# Mutating a minibinder against an Fe-S cluster protector protein

The surface that this binder covers is part helix and part loop, with hydrophobic side chains lying among charged and polar ones. It belongs to the Fe-S cluster protector protein from Nitrososphaerota, and the binder is a helical miniprotein of 67 residues.

Target sequence: MIDCIKCKMSKESIEIMNFKGDLGVEIKESVCNECFLEWENDMQMKVMNEYRLDLSNKEHREFLIKKMREFFTLIETEL

Starting binder: MSPFDRTLELLRKARSPNEIAKAAIRLLLMESPEEIEREIRRKVGSPRALRIYRRVKRDPDAYHFHQ

This is the structural model for those sequences.
Amino acid sequence: MIDCIKCKMSKESIEIMNFKGDLGVEIKESVCNECFLEWENDMQMKVMNEYRLDLSNKEHREFLIKKMREFFTLIETEL
Amino acid sequence: MSPFDRTLELLRKARSPNEIAKAAIRLLLMESPEEIEREIRRKVGSPRALRIYRRVKRDPDAYHFHQ
């Protein structure tokens, strides 16, 4: 159980974090499993479609990460 | 097992194009496309997975269906 920064409720954390590095640690510590699944199963695709992202492009991959952080309301320094 | 290797295993086990696409997007947030393609060839060895990965990379919209 963690206090999710996105939904402001005490909910279960992400059990298996598949992202590595500081981003993965930050998400696992701050975002509940339900909010993460909302991003991955719904909002992520909407962002990619809205901005017509081409994930072969590094800047577009960085943009997607930025939008994920914004969705989770992570207040943070650059990568 | 590293998060990258765990996601490659999900890609190997995936049964639908949407599952493959979701795993592929996770990989693209972890490593460069060149490394991902090399590891898919080595460790997954599935032409279908590689084809879907390449499609999702250039056109993620192709696999956002609700199925």

At the start, binder helix 2 lies against target Phe19, Glu40, Met48, Leu55 and their neighbours. Helix 1 meets the target loop from Ile16 to Lys20, while the end of helix 4 and the loop after it meet the target between Met48 and Ser56.

Every structure and binding outcome here is computed, not measured. Each design is made from the best sequence so far, called the parent sequence, and is compared with it.

## 1. L29S

What is the verdict on L29S? Detrimental, according to the prediction. Leu29, on binder helix 2, nestles among target Phe19, Leu64 and Ile65. Serine is small and polar, so it probably leaves this hydrophobic patch poorly filled. The mutant cannot be placed reliably on the target, and Leu29 stays.

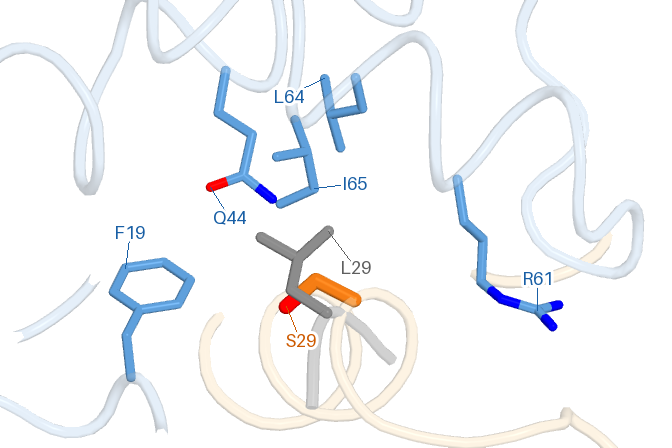
L29S is shown with target Phe19, Gln44, Arg61, Leu64 and Ile65, with the old side chain gray, the new one orange and target residues blue. Only one of the repeated predictions is pictured each time, with dashes for its possible hydrogen bonds; some don't hold up in repeat predictions, and the text doesn't count them.

## 2. P3F

Does P3F favour binding or disfavour it? Neither, it seems from the prediction. Pro3, on binder helix 1, rests against target Asn18 and Lys20, whereas phenylalanine touches only Asn18. The larger ring apparently gains nothing from these polar neighbours, and the parent sequence is kept.

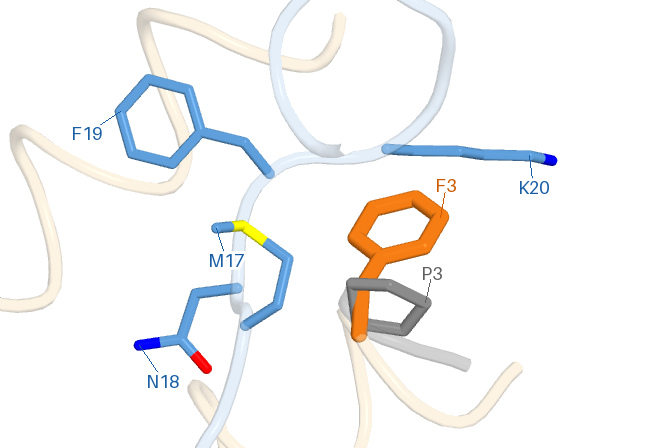
P3F is shown beside target Met17, Asn18, Phe19 and Lys20.

## 3. P3K

Is the P3K design predicted to bind more tightly than the parent sequence? No, less tightly. Proline's fit against target Asn18 and Lys20 gives way to an uncertain binding arrangement. Since phenylalanine is tolerated here, losing proline is unlikely to be the whole cause; a positive charge near target Lys20 may contribute. Pro3 stays.

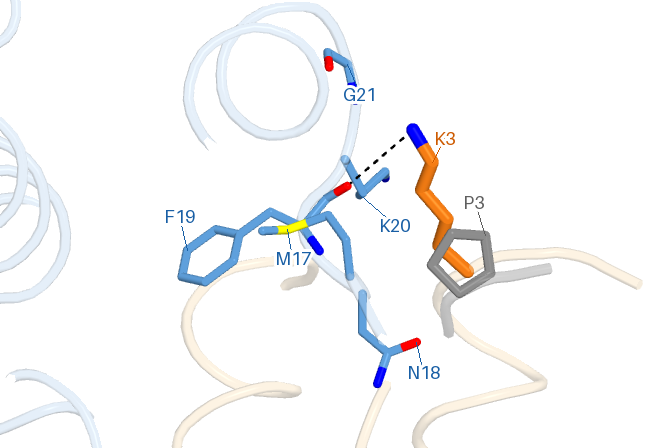
P3K is shown with the target stretch from Met17 to Gly21.

## 4. R58N

How would you summarise the consequence of R58N? Reduced binding is predicted. Arg58, on binder helix 4, only grazes target Leu53 and Asp54, yet with asparagine the complex becomes uncertain. Such light contacts do not explain the result, though attraction to Asp54 or the stability of the binder helix might matter. The mutation is dropped.

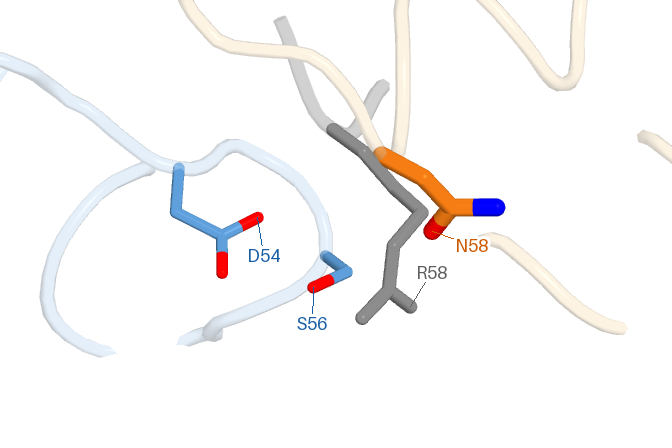
R58N is shown near target Asp54 and Ser56.

## 5. P3Y and K57H

Is P3Y with K57H an upgrade, a downgrade or a lateral move? A predicted downgrade. In the parent sequence, Pro3 meets target Asn18 and Lys20. Lys57, on helix 4, leans on target Ser56 and forms backbone-to-backbone hydrogen bonds with Leu55 and Ser56.

Histidine could in principle make the same backbone bonds, but its ring may fit differently beside them. The design has no dependable placement, and neither mutation can be blamed alone. Both are discarded.

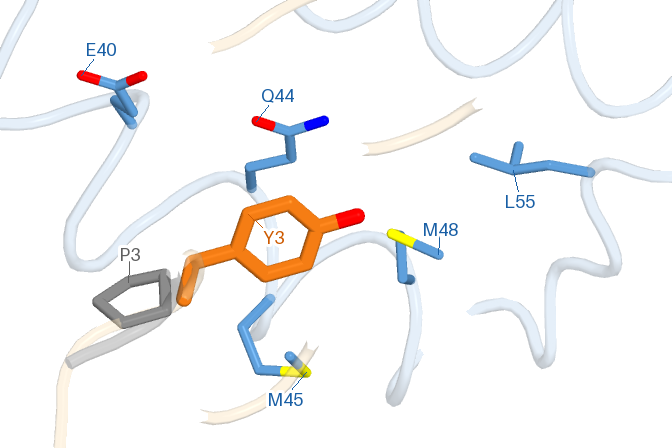
P3Y is shown with target Glu40, Gln44, Met45, Met48 and Leu55, with the old binder laid onto the new pose.

## 6. L29W and K57N

What is the likely effect of L29W with K57N? A loss in predicted binding. The mutations replace binder Leu29, which sits among target Phe19, Leu64 and Ile65, and binder Lys57, beside target Ser56. No trustworthy new contacts emerge. Tryptophan may be too bulky where serine is too small, but K57N could also be responsible. Neither is kept.

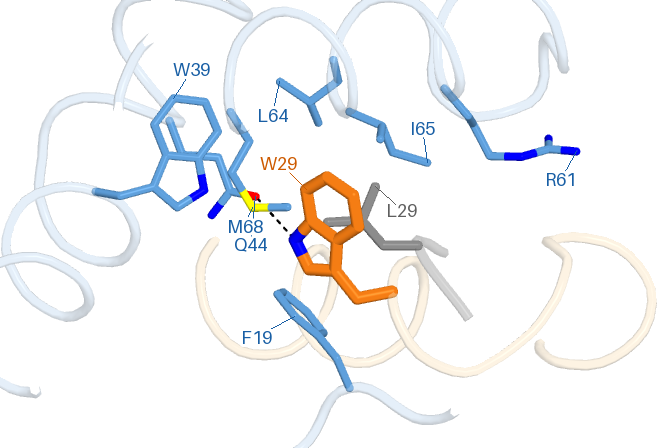
L29W is shown among target Phe19, Trp39, Gln44, Arg61, Leu64, Ile65 and Met68.

## 7. L10V

What is the verdict on L10V? Neutral, as computed. Leu10, on binder helix 1, just brushes target Asn18, and the shorter valine makes no lasting contact. Elsewhere, binder Arg26 gains packing against target Asn18, while binder Met30 loses target Phe19. These shifts may offset each other or simply matter little. The parent sequence stands.

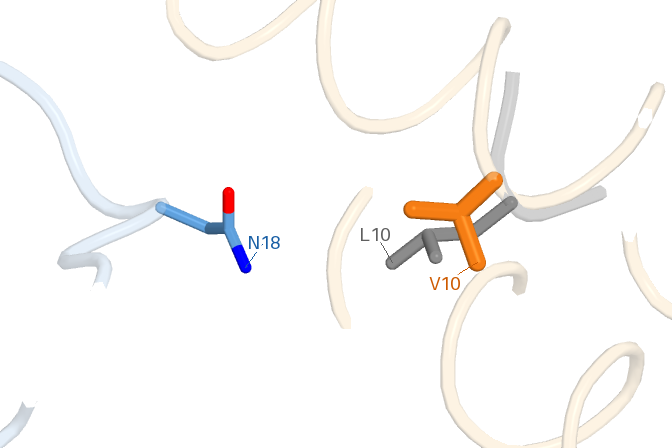
L10V is shown beside target Asn18.

## 8. A23L

Does A23L favour binding or disfavour it? The prediction says it favours it. Neither alanine nor leucine at this helix 2 position keeps in contact with the target. Binder Arg26 gains packing against target Asn18, and binder Pro60 loses its contact with target Leu55.

The same Arg26 contact appears with the neutral L10V, so the contacts do not readily explain the gain. Leucine may instead improve packing within the binder. A23L joins the parent sequence.

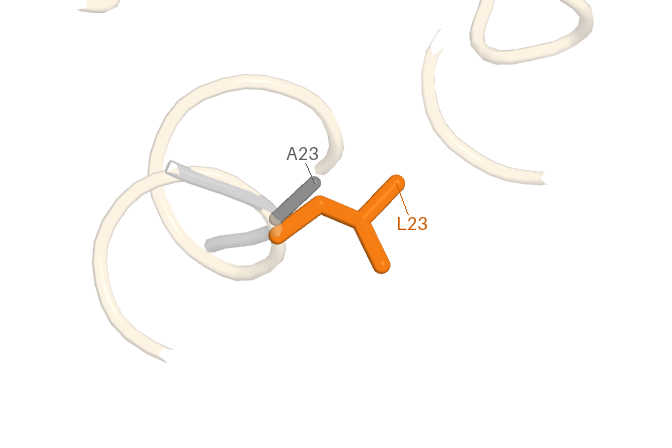
A23L is shown with no target residue close enough to be drawn.

## 9. L28Q

Is the L28Q design expected to bind more tightly than the parent sequence? No, far less tightly. Leu28, on binder helix 2, lies against target Leu55 and Arg61, whose long side chain offers some nonpolar surface despite its charge. With glutamine, the binder finds no convincing position. A polar amide probably suits this spot poorly, and Leu28 stays.

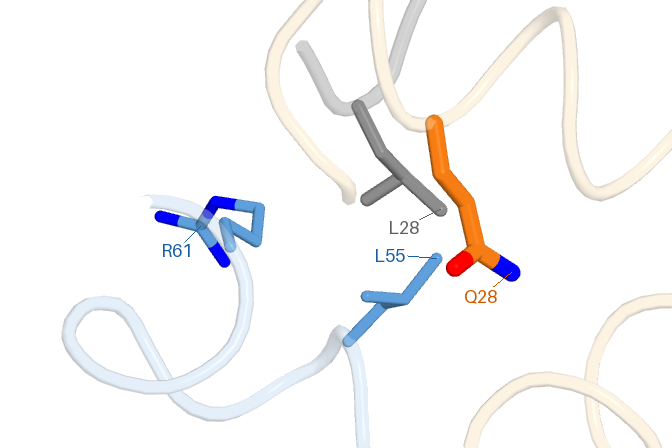
L28Q is shown with target Leu55 and Arg61.

## 10. K22S

How would you summarise the consequence of K22S? Greatly reduced binding is predicted. Lys22, on binder helix 2, lies against target Glu40 and hydrogen-bonds to Asn41. Serine has neither lysine's reach nor its positive charge, a plausible handicap beside this acidic and polar pair. The modelled arrangement becomes unreliable, and Lys22 is retained.

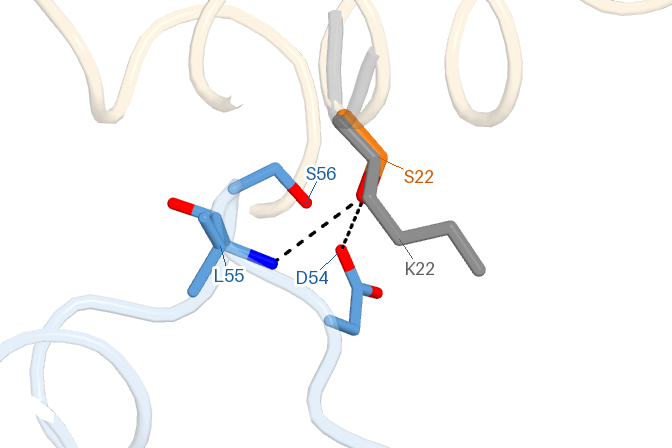
K22S is shown with target Asp54, Leu55 and Ser56, with the old binder laid onto the new pose.

## 11. L28F and E31D

Should L28F with E31D count as an upgrade, a downgrade or a lateral move? A large downgrade, as modelled. Binder Phe28 keeps leucine's contact with target Leu55 but loses Arg61. In the loop after helix 2, Glu31 forms a salt bridge with target Lys20; aspartate, with the same charge but one carbon fewer, holds no steady contact.

Binder Ile25 gains target Met45, but helix 1 loses packing: Pro3 against target Phe19 and Lys20, and Arg6 against target Ile16. Either mutation could drive these changes, and both are dropped.

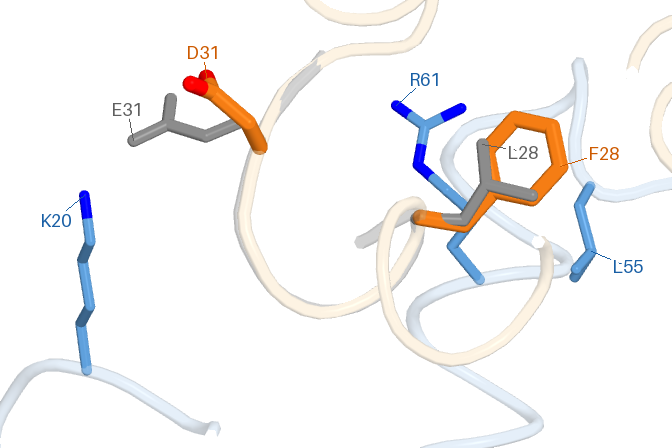
L28F and E31D are shown with target Lys20, Leu55 and Arg61.

## 12. K22L and E34P

What is the likely effect of K22L with E34P? A large loss in predicted binding. The binder sits differently, with Leu22 against target Gln44 and Met45 instead of lysine's partners, Glu40 and Asn41. Leucine's side chain cannot supply the hydrogen bond. Binder position 34 has no steady target contact before or after, but proline could disturb helix 3. The two effects cannot be separated, and neither mutation is kept.

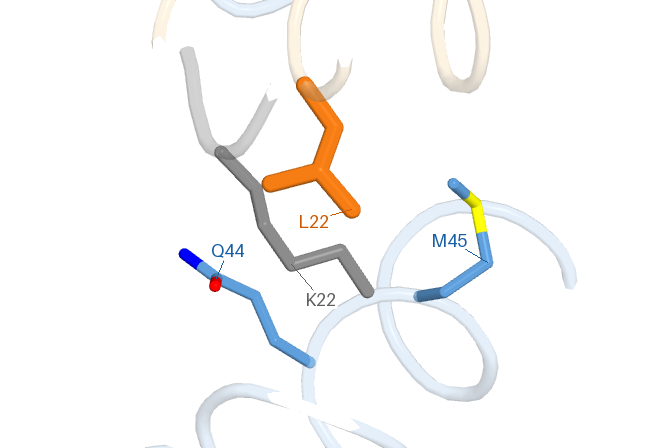
K22L is shown with target Gln44 and Met45, with the old binder laid onto the new pose.

## 13. K22Y

What is the verdict on K22Y? Strongly detrimental in the prediction. Lysine's contacts with target Glu40 and Asn41 are replaced by no well-defined interface. Tyrosine is long and can hydrogen-bond, but it is rigid and uncharged. Together with serine and leucine, it suggests that binder position 22 needs a positive charge on a flexible arm. Lys22 stays.

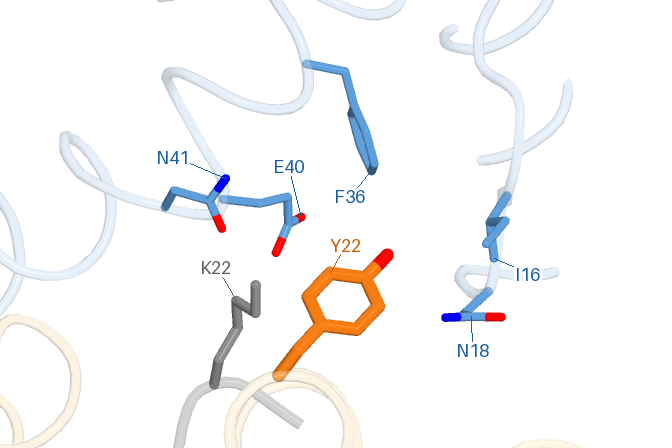
K22Y is shown with target Ile16, Asn18, Phe36, Glu40 and Asn41.

## 14. Y53F

Does Y53F favour binding or disfavour it? It is predicted to favour it. The mutation removes a hydroxyl group on binder helix 4, where neither ring has a persistent target contact. Elsewhere, binder Met30 gains packing against target Lys20. The benefit seems indirect, perhaps through how the binder's helices settle together. Y53F is carried forward alongside A23L.

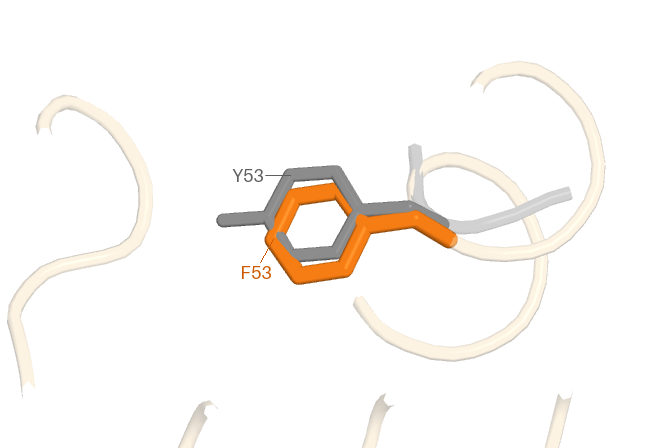
Y53F is shown with no target residue near enough to appear.

## 15. E19A

Is the E19A design predicted to bind more tightly than the parent sequence? No, much less tightly. Neither glutamate nor alanine at this helix 2 position steadily touches the target. Further along the helix, however, binder Arg26 and Met30 both lose target Phe19, and Met30 also loses target Lys20. Glu19 may help hold the helix or its side chains in position, and it is retained.

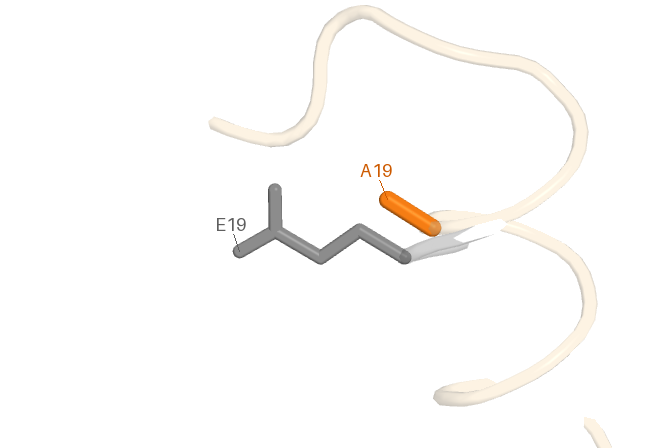
E19A is shown with no target residue within drawing distance.

## 16. R6L and D61T

How would you summarise the consequence of R6L with D61T? Greatly enhanced binding is predicted. On binder helix 1, Leu6 rests against target Ile16 as arginine does in the parent sequence, but offers it a wholly nonpolar partner. In the loop after helix 4, Asp61 only skims target Asn49, whereas Thr61 settles against Met45 and Met48. Binder Leu29 also gains target Arg61, and binder Pro60 regains target Leu55.

Both mutations remove a charge near hydrophobic target residues, which may explain the gain, although neither is tested alone. Both are kept.

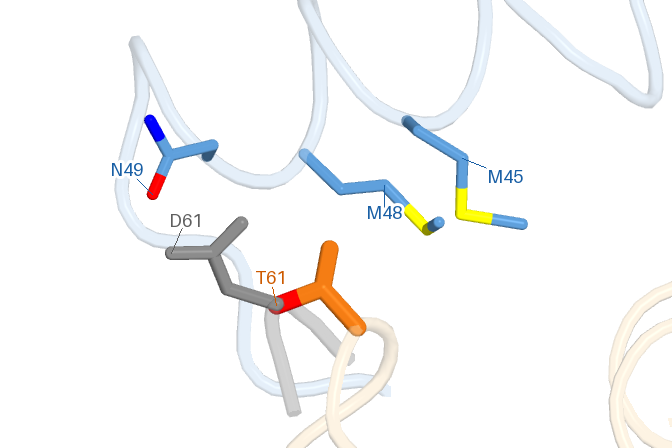
D61T is shown with target Met45, Met48 and Asn49.

## What this target wants from a binder

The best design overall is design 16, which carries R6L, A23L, Y53F and D61T. It is predicted to bind far better than the starting binder, and its interface is modelled with confidence.

Final sequence: MSPFDLTLELLRKARSPNEIAKLAIRLLLMESPEEIEREIRRKVGSPRALRIFRRVKRDPTAYHFHQ

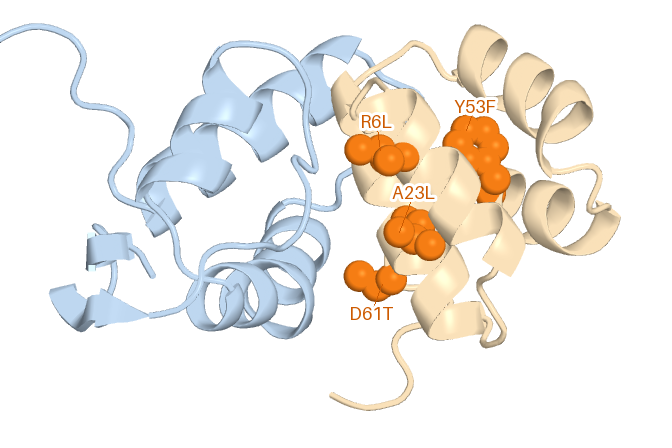
The whole final complex is shown with the target pale blue, the binder pale orange and the side chains changed by R6L, A23L, Y53F and D61T as orange spheres.

The predictions favour an interface built on binder helix 2, with medium-sized hydrophobic side chains at its centre. Ile25 covers target Met48 and Leu55, Leu28 meets target Leu55 and Arg61, and Leu29 fits among target Phe19, Arg61, Leu64 and Ile65. Binder Met30 extends the packing along target Asn18 to Lys20.

Around this centre, they favour long charged side chains: binder Lys22 at target Glu40 and Asn41, binder Arg26 in a salt bridge with Glu40, and binder Glu31 in another with target Lys20. Only Lys22 among these is tested by single mutations.

At the edges, binder Lys57 pairs its backbone with target Leu55 and Ser56, while binder Pro3 and Pro60 add packing. Leu6 and Thr61 are favoured as a pair, presenting uncharged side chains to target Ile16, Met45 and Met48. Binder residues with little or no target contact count too, with Leu23, Phe53, Glu19 and Arg58 each preferred to the alternative compared.

The predictions argue against polar replacements at binder positions 28 and 29, uncharged ones at 22, and lysine at 3. Aromatic rings at 28 or 29, a shorter acid at 31, proline at 34, tyrosine at 3 and substitutions at 57 also call for caution, though the evidence against them comes only from double mutants.